The target is a putative Fis-like DNA-binding protein from Gammaproteobacteria.

Target sequence: MTLDASHHQGILDHYVAHEAGREPLRDCVREAVEHYFAQMSDHDISGLYQMVISETEQPLLETVMLQTRGNQSKAAQILGISRSTLRKKLAQYDLD

Starting nanobody, numbered sequentially rather than by an antibody scheme: EVQLVESGGGLVQAGGSLRLSCVASGITGGKKYRAWYRQPPGNERDWVATIIGRSTEYADSVKGRFTVSRDNAKNTLYLQMNSLEPEDTATYYCWDKKYEIWGQGTLVTVSS

Backbone model:
Amino acid sequence: MTLDASHHQGILDHYVAHEAGREPLRDCVREAVEHYFAQMSDHDISGLYQMVISETEQPLLETVMLQTRGNQSKAAQILGISRSTLRKKLAQYDLD
Amino acid sequence: EVQLVESGGGLVQAGGSLRLSCVASGITGGKKYRAWYRQPPGNERDWVATIIGRSTEYADSVKGRFTVSRDNAKNTLYLQMNSLEPEDTATYYCWDKKYEIWGQGTLVTVSS
Repeated sequence: MTLDASHHQGILDHYVAHEAGREPLRDCVREAVEHYFAQMSDHDISGLYQMVISETEQPLLETVMLQTRGNQSKAAQILGISRSTLRKKLAQYDLD
Repeated sequence: EVQLVESGGGLVQAGGSLRLSCVASGITGGKKYRAWYRQPPGNERDWVATIIGRSTEYADSVKGRFTVSRDNAKNTLYLQMNSLEPEDTATYYCWDKKYEIWGQGTLVTVSS
């Protein structure tokens, strides 16, 4: 489905309702990190960068691979990264 | 040697449930891109469900009735099948994307 002129108001209502019911990604990440700090107030904190990046990057990769039915060339194009970079990331997460 | 072994098939009445298991051996790293397929008698192999990481996708014919899950510690893929119908009768196969291998299959027969 697309948001161009041929995909009229009925379809737009569905997409708008979903978007309106969700926070922007940057806010989701900020809230998650704030929550993490609150829970870890008495403990040393380490590895936060990799934790946040992996928790965001994995579902991104999984979703695009499902949408492309496993086509790495198409997935890399959609993600805007090289195919070799995509292969390394998939291997890193055991998604290859 | 990399190997997939399915189990849990059998005879079940329509409306019943079964859970299939697929144990992987010889696979290192707990690979997370797997799928279930099925082959009805006299027909070609049809896609049922895919799991990649924590994300899943299902064929329209099984959505809402089947659930795929994975236990990484046991290197085992599961297919929970509920509200079974005679049309679900098939040999069920699991598949691993990395090694492009199939299991031997497990027969599910759903009687009316």

All structures and binding effects described here are computed predictions, not experimental measurements.

## Candidate 1: I52V and K97R

In the binder, I52 of CDR2 rests against the target's E62, M65, L66 and L95, while K97 of CDR3 only grazes target G70 and D96. According to the structural model, I52V with K97R increases binding, and this becomes the working design.

Valine gives up M65, which binder Y33 picks up. Arginine lies against G70 and D96 and hydrogen bonds to the G70 backbone. Its longer reach may explain the gain, though neither substitution is tested alone here.

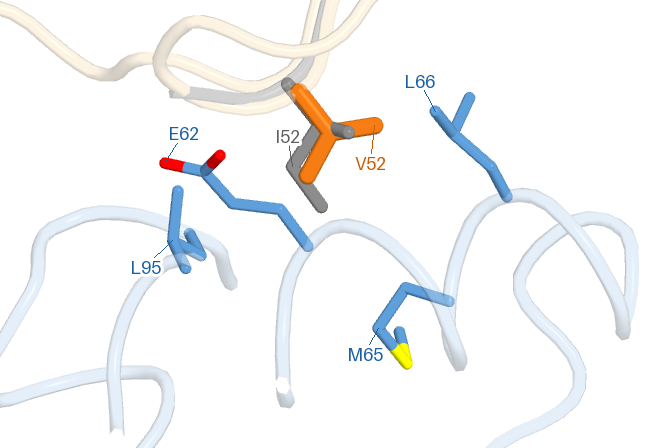
I52V beside target E62, M65, L66 and L95, with the old side chain gray, the new one orange and target residues blue. In every panel, a dashed line is a polar contact in that particular model; a bond that most other predictions lack is treated as absent in the text.

## Candidate 2: Y33D and T56H

Binder Y33, in CDR1, contacts target M65, G70 and L95 and hydrogen bonds to the G70 backbone. T56, in CDR2, brushes target L66. Looking at Y33D with T56H, the predicted verdict is strongly unfavorable, and both are dropped.

The model finds no reliable placement for this binder. A short, charged aspartate is probably poor cover for a largely nonpolar patch, although the histidine may contribute.

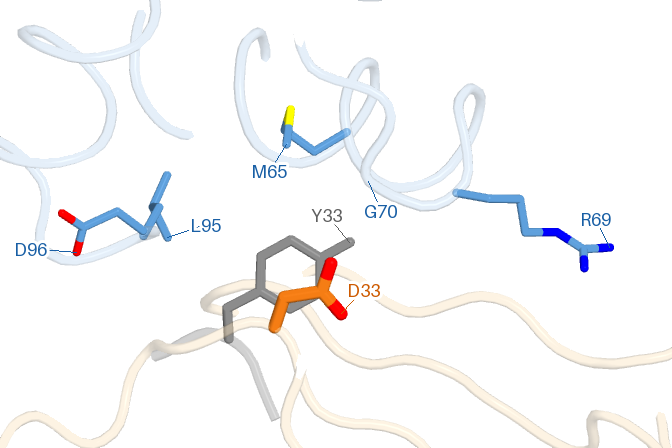
Y33D with target M65, R69, G70, L95 and D96.

## Candidate 3: T50S

T50S removes a methyl group from a CDR2 residue that sits against target L66. For this substitution, predicted binding is higher, and it joins the working design.

Serine hardly reaches L66, but binder Y33 now does, suggesting that the smaller side chain makes room for the ring. The salt bridges to target D94 and D96 also pass from binder K31 to K32, which loses its backbone hydrogen bond with D94.

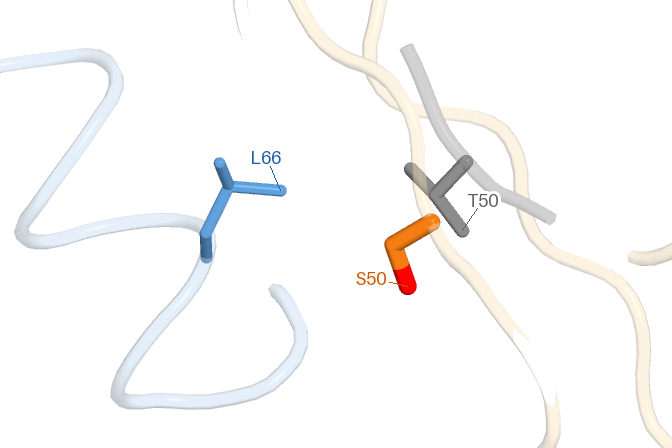
T50S next to target L66.

## Candidate 4: Y33W and W95A

Binder Y33 now covers target M65, L66, R69 and G70, and binder W95, in CDR3, lightly meets R69. According to the model, Y33W with W95A greatly decreases binding, so the working design stands.

W33 reaches the same target residues as tyrosine, while A95 makes no lasting contact. Binder K32 loses its salt bridge to target D96, and binder R97 leaves target Q72. The larger ring may displace its neighbors, or removing W95 may deprive the loops of support.

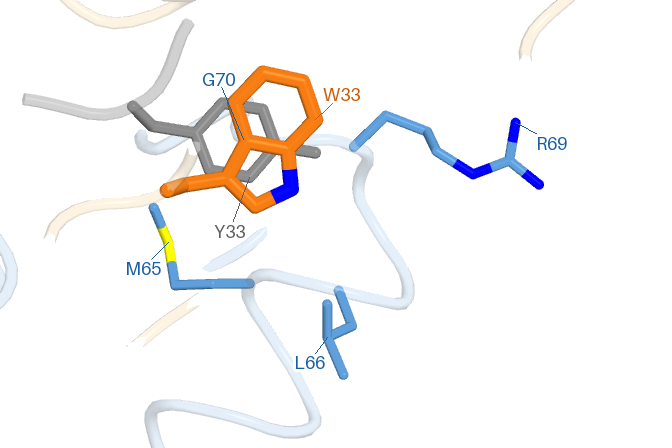
Y33W among target M65, L66, R69 and G70.

## Candidate 5: V52I

V52I restores the original CDR2 isoleucine where valine touches target E62, L66 and L95. Looking at this reversal, the computed verdict is neutral, and valine stays.

Isoleucine regains target M65 as binder Y33 loses it, a trade that may cancel out. This hints that K97R supplies the gain in candidate 1, although position 50 differs between the two comparisons.

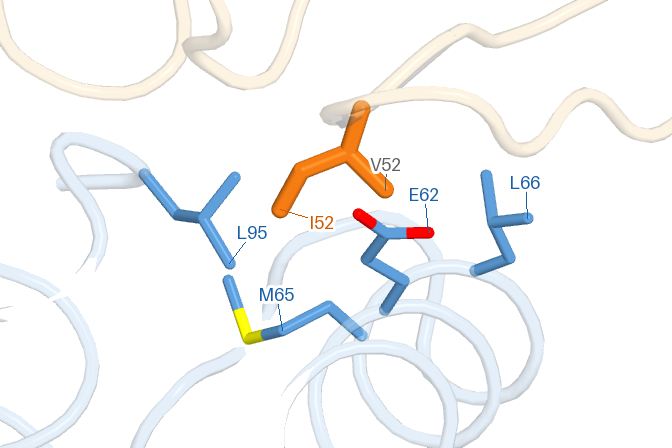
V52I with target E62, M65, L66 and L95, the old binder laid onto the new pose.

## Candidate 6: V52I, E57L, Y58E and Y99R

Binder V52 contacts target E62, L66 and L95. E57, also in CDR2, leans on target L66 and hydrogen bonds to Q67. Binder Y58 in CDR2 and Y99 in CDR3 have no regular target partner. For V52I, E57L, Y58E and Y99R together, predicted binding is higher, and all four are carried forward.

I52 again takes over target M65 from binder Y33. L57 nestles against L66 and Q67 without the hydrogen bond, and E58 and R99 make no sustained contact. Since V52I alone is neutral, E57L is a plausible contributor, removing an acid beside nonpolar L66, but indirect effects from the other two remain possible.

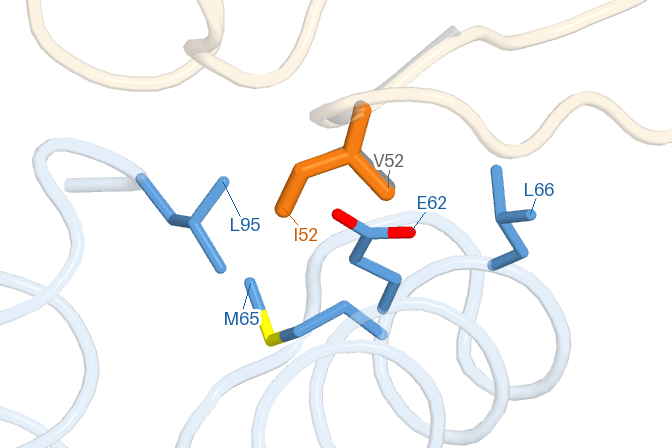
V52I near target E62, M65, L66 and L95.

## Candidate 7: G30N

G30N adds a side chain at a CDR1 position with no stable target contact. According to the model, it leaves binding essentially unaffected and is not kept.

Asparagine finds no partner either, probably explaining the indifference, though binder K32 settles closer against target D94.

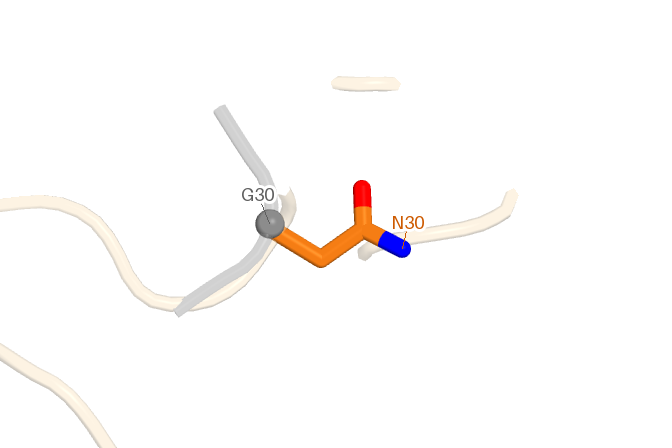
G30N, with no target residue near enough to draw.

## Candidate 8: I52K, G53A, S55Y and R97K

In CDR2, I52 touches target E62, M65, L66 and L95, G53 skims E62 and L95, and S55 hydrogen bonds to E62. Binder R97 rests on target G70 and Q72. Looking at I52K, G53A, S55Y and R97K together, the predicted verdict is heavily unfavorable, and none is retained.

No dependable complex emerges. A charge among the nonpolar neighbors of position 52, or a bulky ring at 55, could each disrupt CDR2, but the four effects cannot be separated.

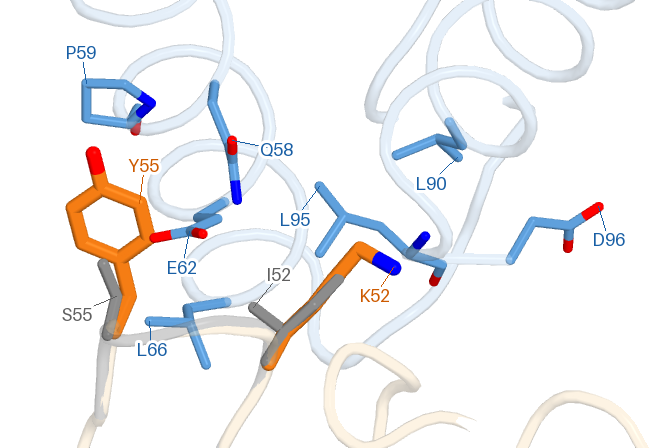
I52K and S55Y laid onto the earlier design's pose, with target residues including E62, L66 and L95.

## Candidate 9: K31N and L57R

Binder K31, in CDR1, has only glancing contact with target Q58, Y93, D94 and L95, while binder L57 lies on target L66 and Q67. For K31N with L57R, modelled binding is steady, and the working design is unchanged.

N31 remains peripheral. R57 keeps both of leucine's contacts and adds a hydrogen bond to Q67. Its long aliphatic stem may stand in for leucine, so this position seems not to require a purely hydrophobic residue.

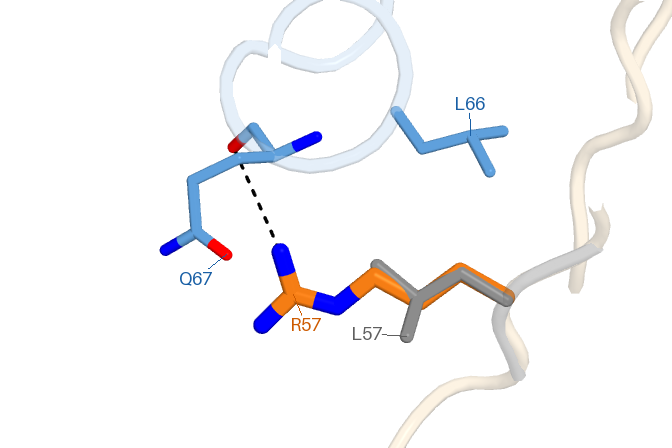
L57R beside target L66 and Q67.

## Candidate 10: K32G, Y33H, I51F and G53I

Binder K32 forms a salt bridge with target D94 and a hydrogen bond to the D96 backbone, and binder Y33 covers target L66, R69 and G70. In CDR2, I51 grazes L66, and G53 grazes target E62 and L95. According to the model, combining K32G, Y33H, I51F and G53I sharply decreases binding, and the set is discarded.

The binder cannot be placed with confidence. Plausibly CDR1 loses its grip while the added bulk distorts CDR2, with no single cause identifiable.

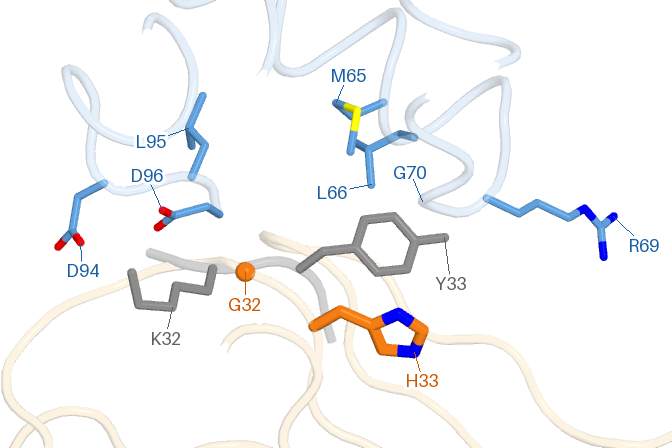
K32G and Y33H with target M65, L66, R69, G70 and D94 through D96.

## Candidate 11: G29L and R34V

Neither G29 nor R34, both in CDR1, holds a persistent contact with the target. Looking at G29L with R34V, the predicted verdict is neutral, and neither is adopted.

The new side chains also stay clear of the target. Binder K32 loses its salt bridge to target D94 as binder K31 moves against that residue, suggesting that the bridge is dispensable.

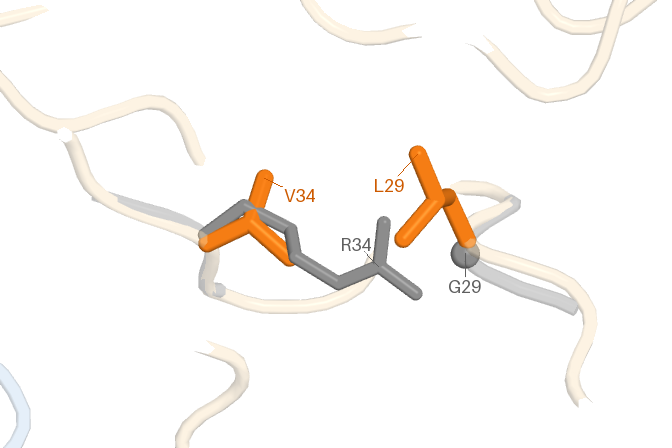
G29L and R34V, with no target residue within drawing range.

## Candidate 12: S55K

S55K replaces the CDR2 serine that sits against target E62 and hydrogen bonds to it. For this substitution, predicted binding is much lower, so serine stays.

Lysine still touches E62 but forms neither a hydrogen bond nor a salt bridge, and the backbone of binder R54 loses its own bond to E62. New contacts elsewhere, including a hydrogen bond from binder Y33 to the target R69 backbone, do not compensate. E62 appears to need short, precisely placed donors more than an opposite charge.

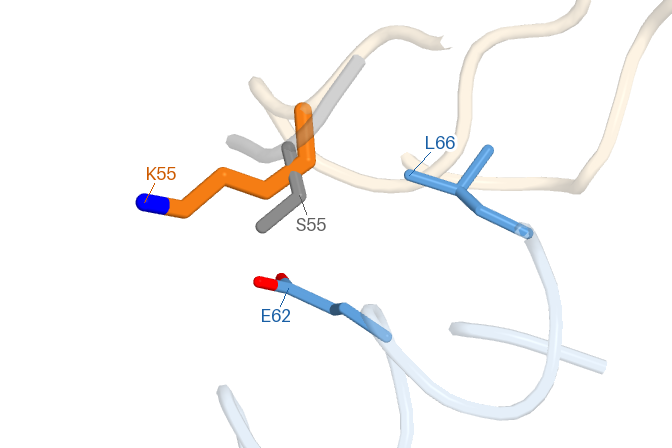
S55K near target E62 and L66.

## Candidate 13: K32H and R97L

Binder K32 engages target D94 and D96, and binder R97 lies along target G70 and Q72. According to the model, K32H with R97L leaves binding about the same, and the pair is not carried forward.

H32 keeps only a contact with D96, and L97 only G70. Binder K31 and K98 come to rest on D94 and D96 respectively, so neighboring lysines may cover for the losses.

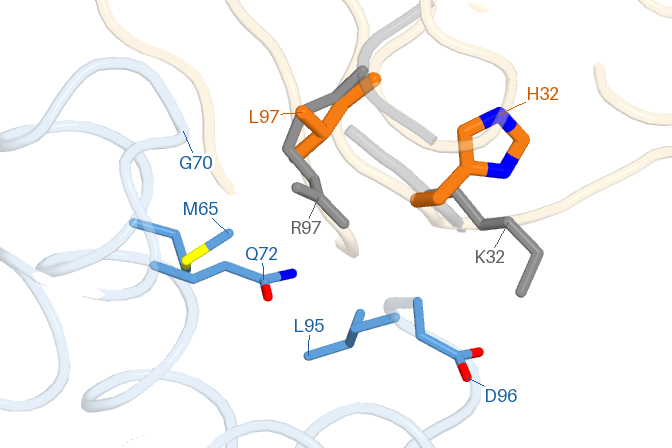
R97L and K32H with target M65, G70, Q72, L95 and D96, the old binder laid onto the new pose.

## Candidate 14: K31N

K31N alone replaces the CDR1 lysine that skirts target Q58, Y93, D94 and L95. Looking at this substitution, the computed verdict is neutral, and lysine remains.

Asparagine faintly touches D94 and L95, as fits a position at the rim. The result also argues that candidate 9 combines two neutral changes rather than two opposing ones.

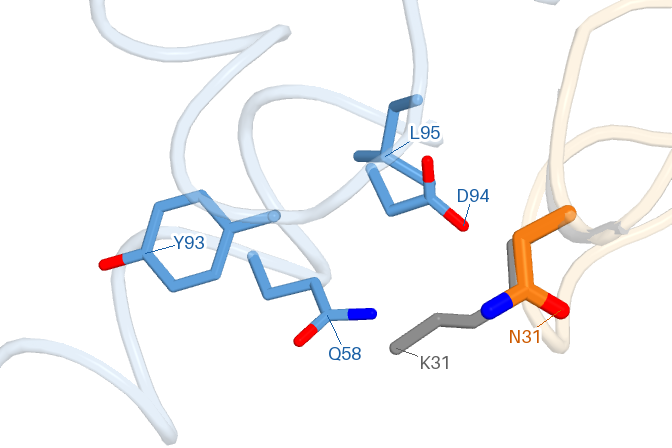
K31N with target Q58, Y93, D94 and L95.

## Candidate 15: Y33T and S55Y

Binder Y33 spans target L66, R69 and G70, and binder S55 hydrogen bonds to target E62. For Y33T with S55Y, expected binding is far lower, and both are rejected.

The model yields no trustworthy arrangement. Threonine is probably too short to replace the ring, and tyrosine too large for the serine's place, though either might suffice to cause the loss.

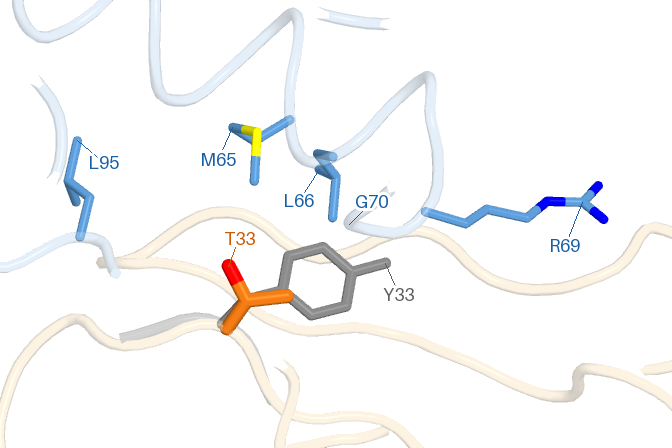
Y33T with target M65, L66, R69, G70 and L95.

## Candidate 16: Y33H and S55V

Y33H puts a smaller ring where the binder meets target L66, R69 and G70, and S55V removes the hydroxyl bonded to target E62. According to the model, the pair greatly decreases binding, and the working design holds.

H33 touches target M65 and L66 but misses R69 and G70. V55 meets E62 and L66 without a hydrogen bond. Both losses may matter, and a new salt bridge from binder K98 to target D96 does not offset them.

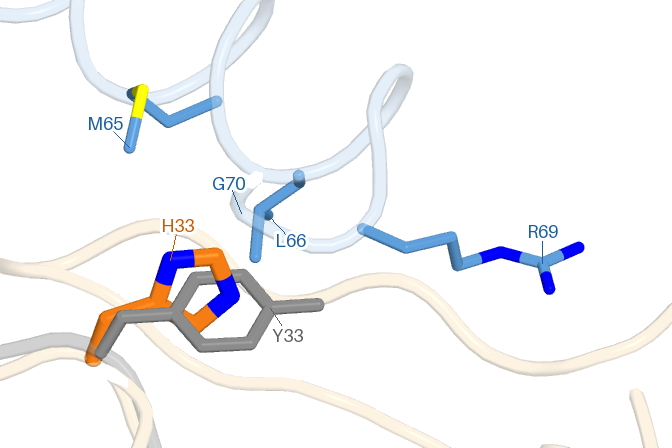
Y33H beside target M65, L66, R69 and G70.

## Candidate 17: S50M, I52F, R54F and T56P

All four positions lie in CDR2. S50 and T56 brush target L66, and I52 contacts target E62, M65, L66 and L95. R54 forms a salt bridge with target E55 and bonds to E62 through its backbone. Looking at S50M, I52F, R54F and T56P together, the predicted verdict is strongly unfavorable, and all are set aside.

With no credible pose, the cause is uncertain. Crowding at 50 and 52, the missing charge at 54 and proline's restriction of the backbone are all possibilities.

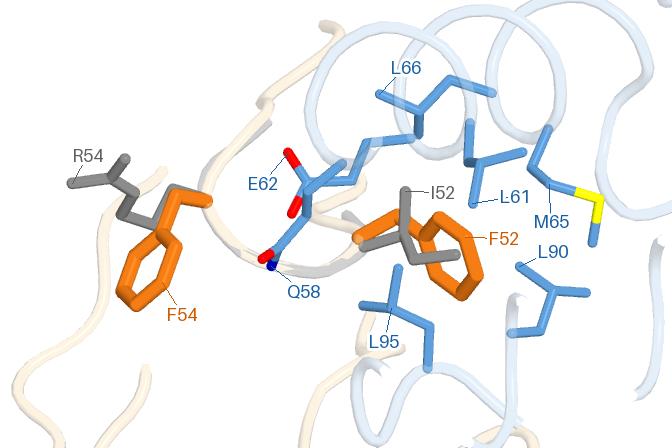
I52F and R54F with target residues including E62, M65, L66 and L95.

## Candidate 18: S50T

S50T returns a methyl group to the CDR2 serine that just reaches target L66. For this substitution, predicted binding is much lower, and serine is kept.

Threonine presses on L66, while binder Y33 loses L66 and meets target L95 instead. Binder K32 also loses its salt bridge to target D94. Echoing candidate 3, this suggests that threonine keeps the tyrosine from its preferred seat.

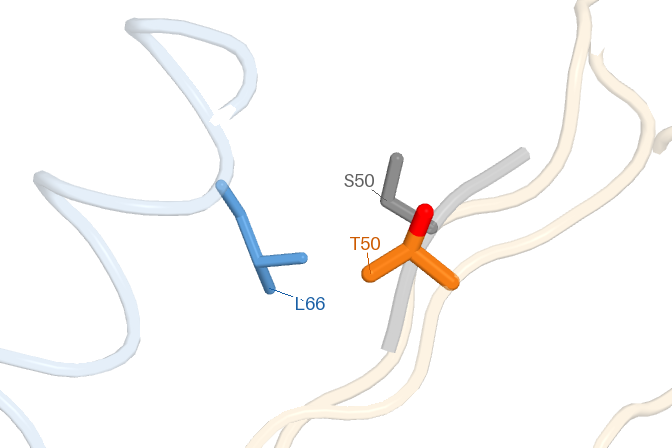
S50T beside target L66.

## The resulting design

The best design is candidate 6, predicted to bind far better than the start, with a confidently modelled interface. It carries T50S, E57L, Y58E, K97R and Y99R, with position 52 back at isoleucine.

Its sequence: EVQLVESGGGLVQAGGSLRLSCVASGITGGKKYRAWYRQPPGNERDWVASIIGRSTLEADSVKGRFTVSRDNAKNTLYLQMNSLEPEDTATYYCWDRKREIWGQGTLVTVSS

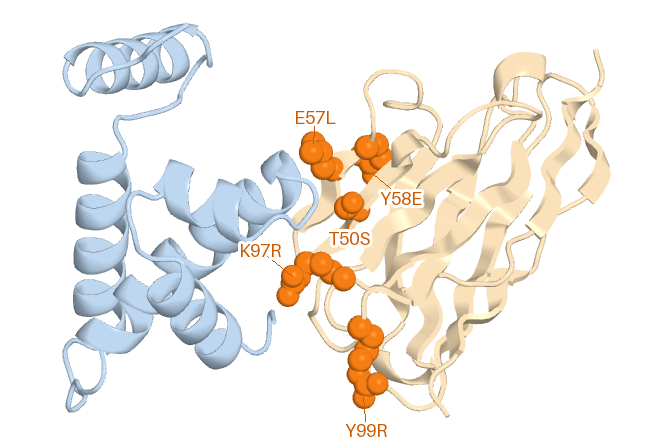
The whole complex, with the target pale blue, the binder pale orange and side chains that differ from the start as orange spheres.

## What this target wants

The predictions favor close packing around target L66 and precise hydrogen bonds to target E62. The firmest evidence supports serine at binder positions 50 and 55, the first apparently leaving room for Y33 and the second bonding to E62 alongside the R54 backbone. Tyrosine is the safest choice at 33, covering target L66, R69 and G70. Every candidate replacing it fares much worse, though each carries other substitutions too.

Binder position 52 suits isoleucine or valine, and 57 accepts leucine or arginine against target L66 and Q67. Binder K32 and R97 extend the interface toward the target's acidic tail and G70, but tolerate joint replacement by histidine and leucine. The changes tried at 29, 30, 31 and 34 make little predicted difference.

The predictions argue against even one extra methyl at 50 and against lysine at 55, despite the nearby acid. Less directly, they also disfavor other bulky or nonpolar residues at 55, charged or aromatic residues at 52, and enlarging binder G53.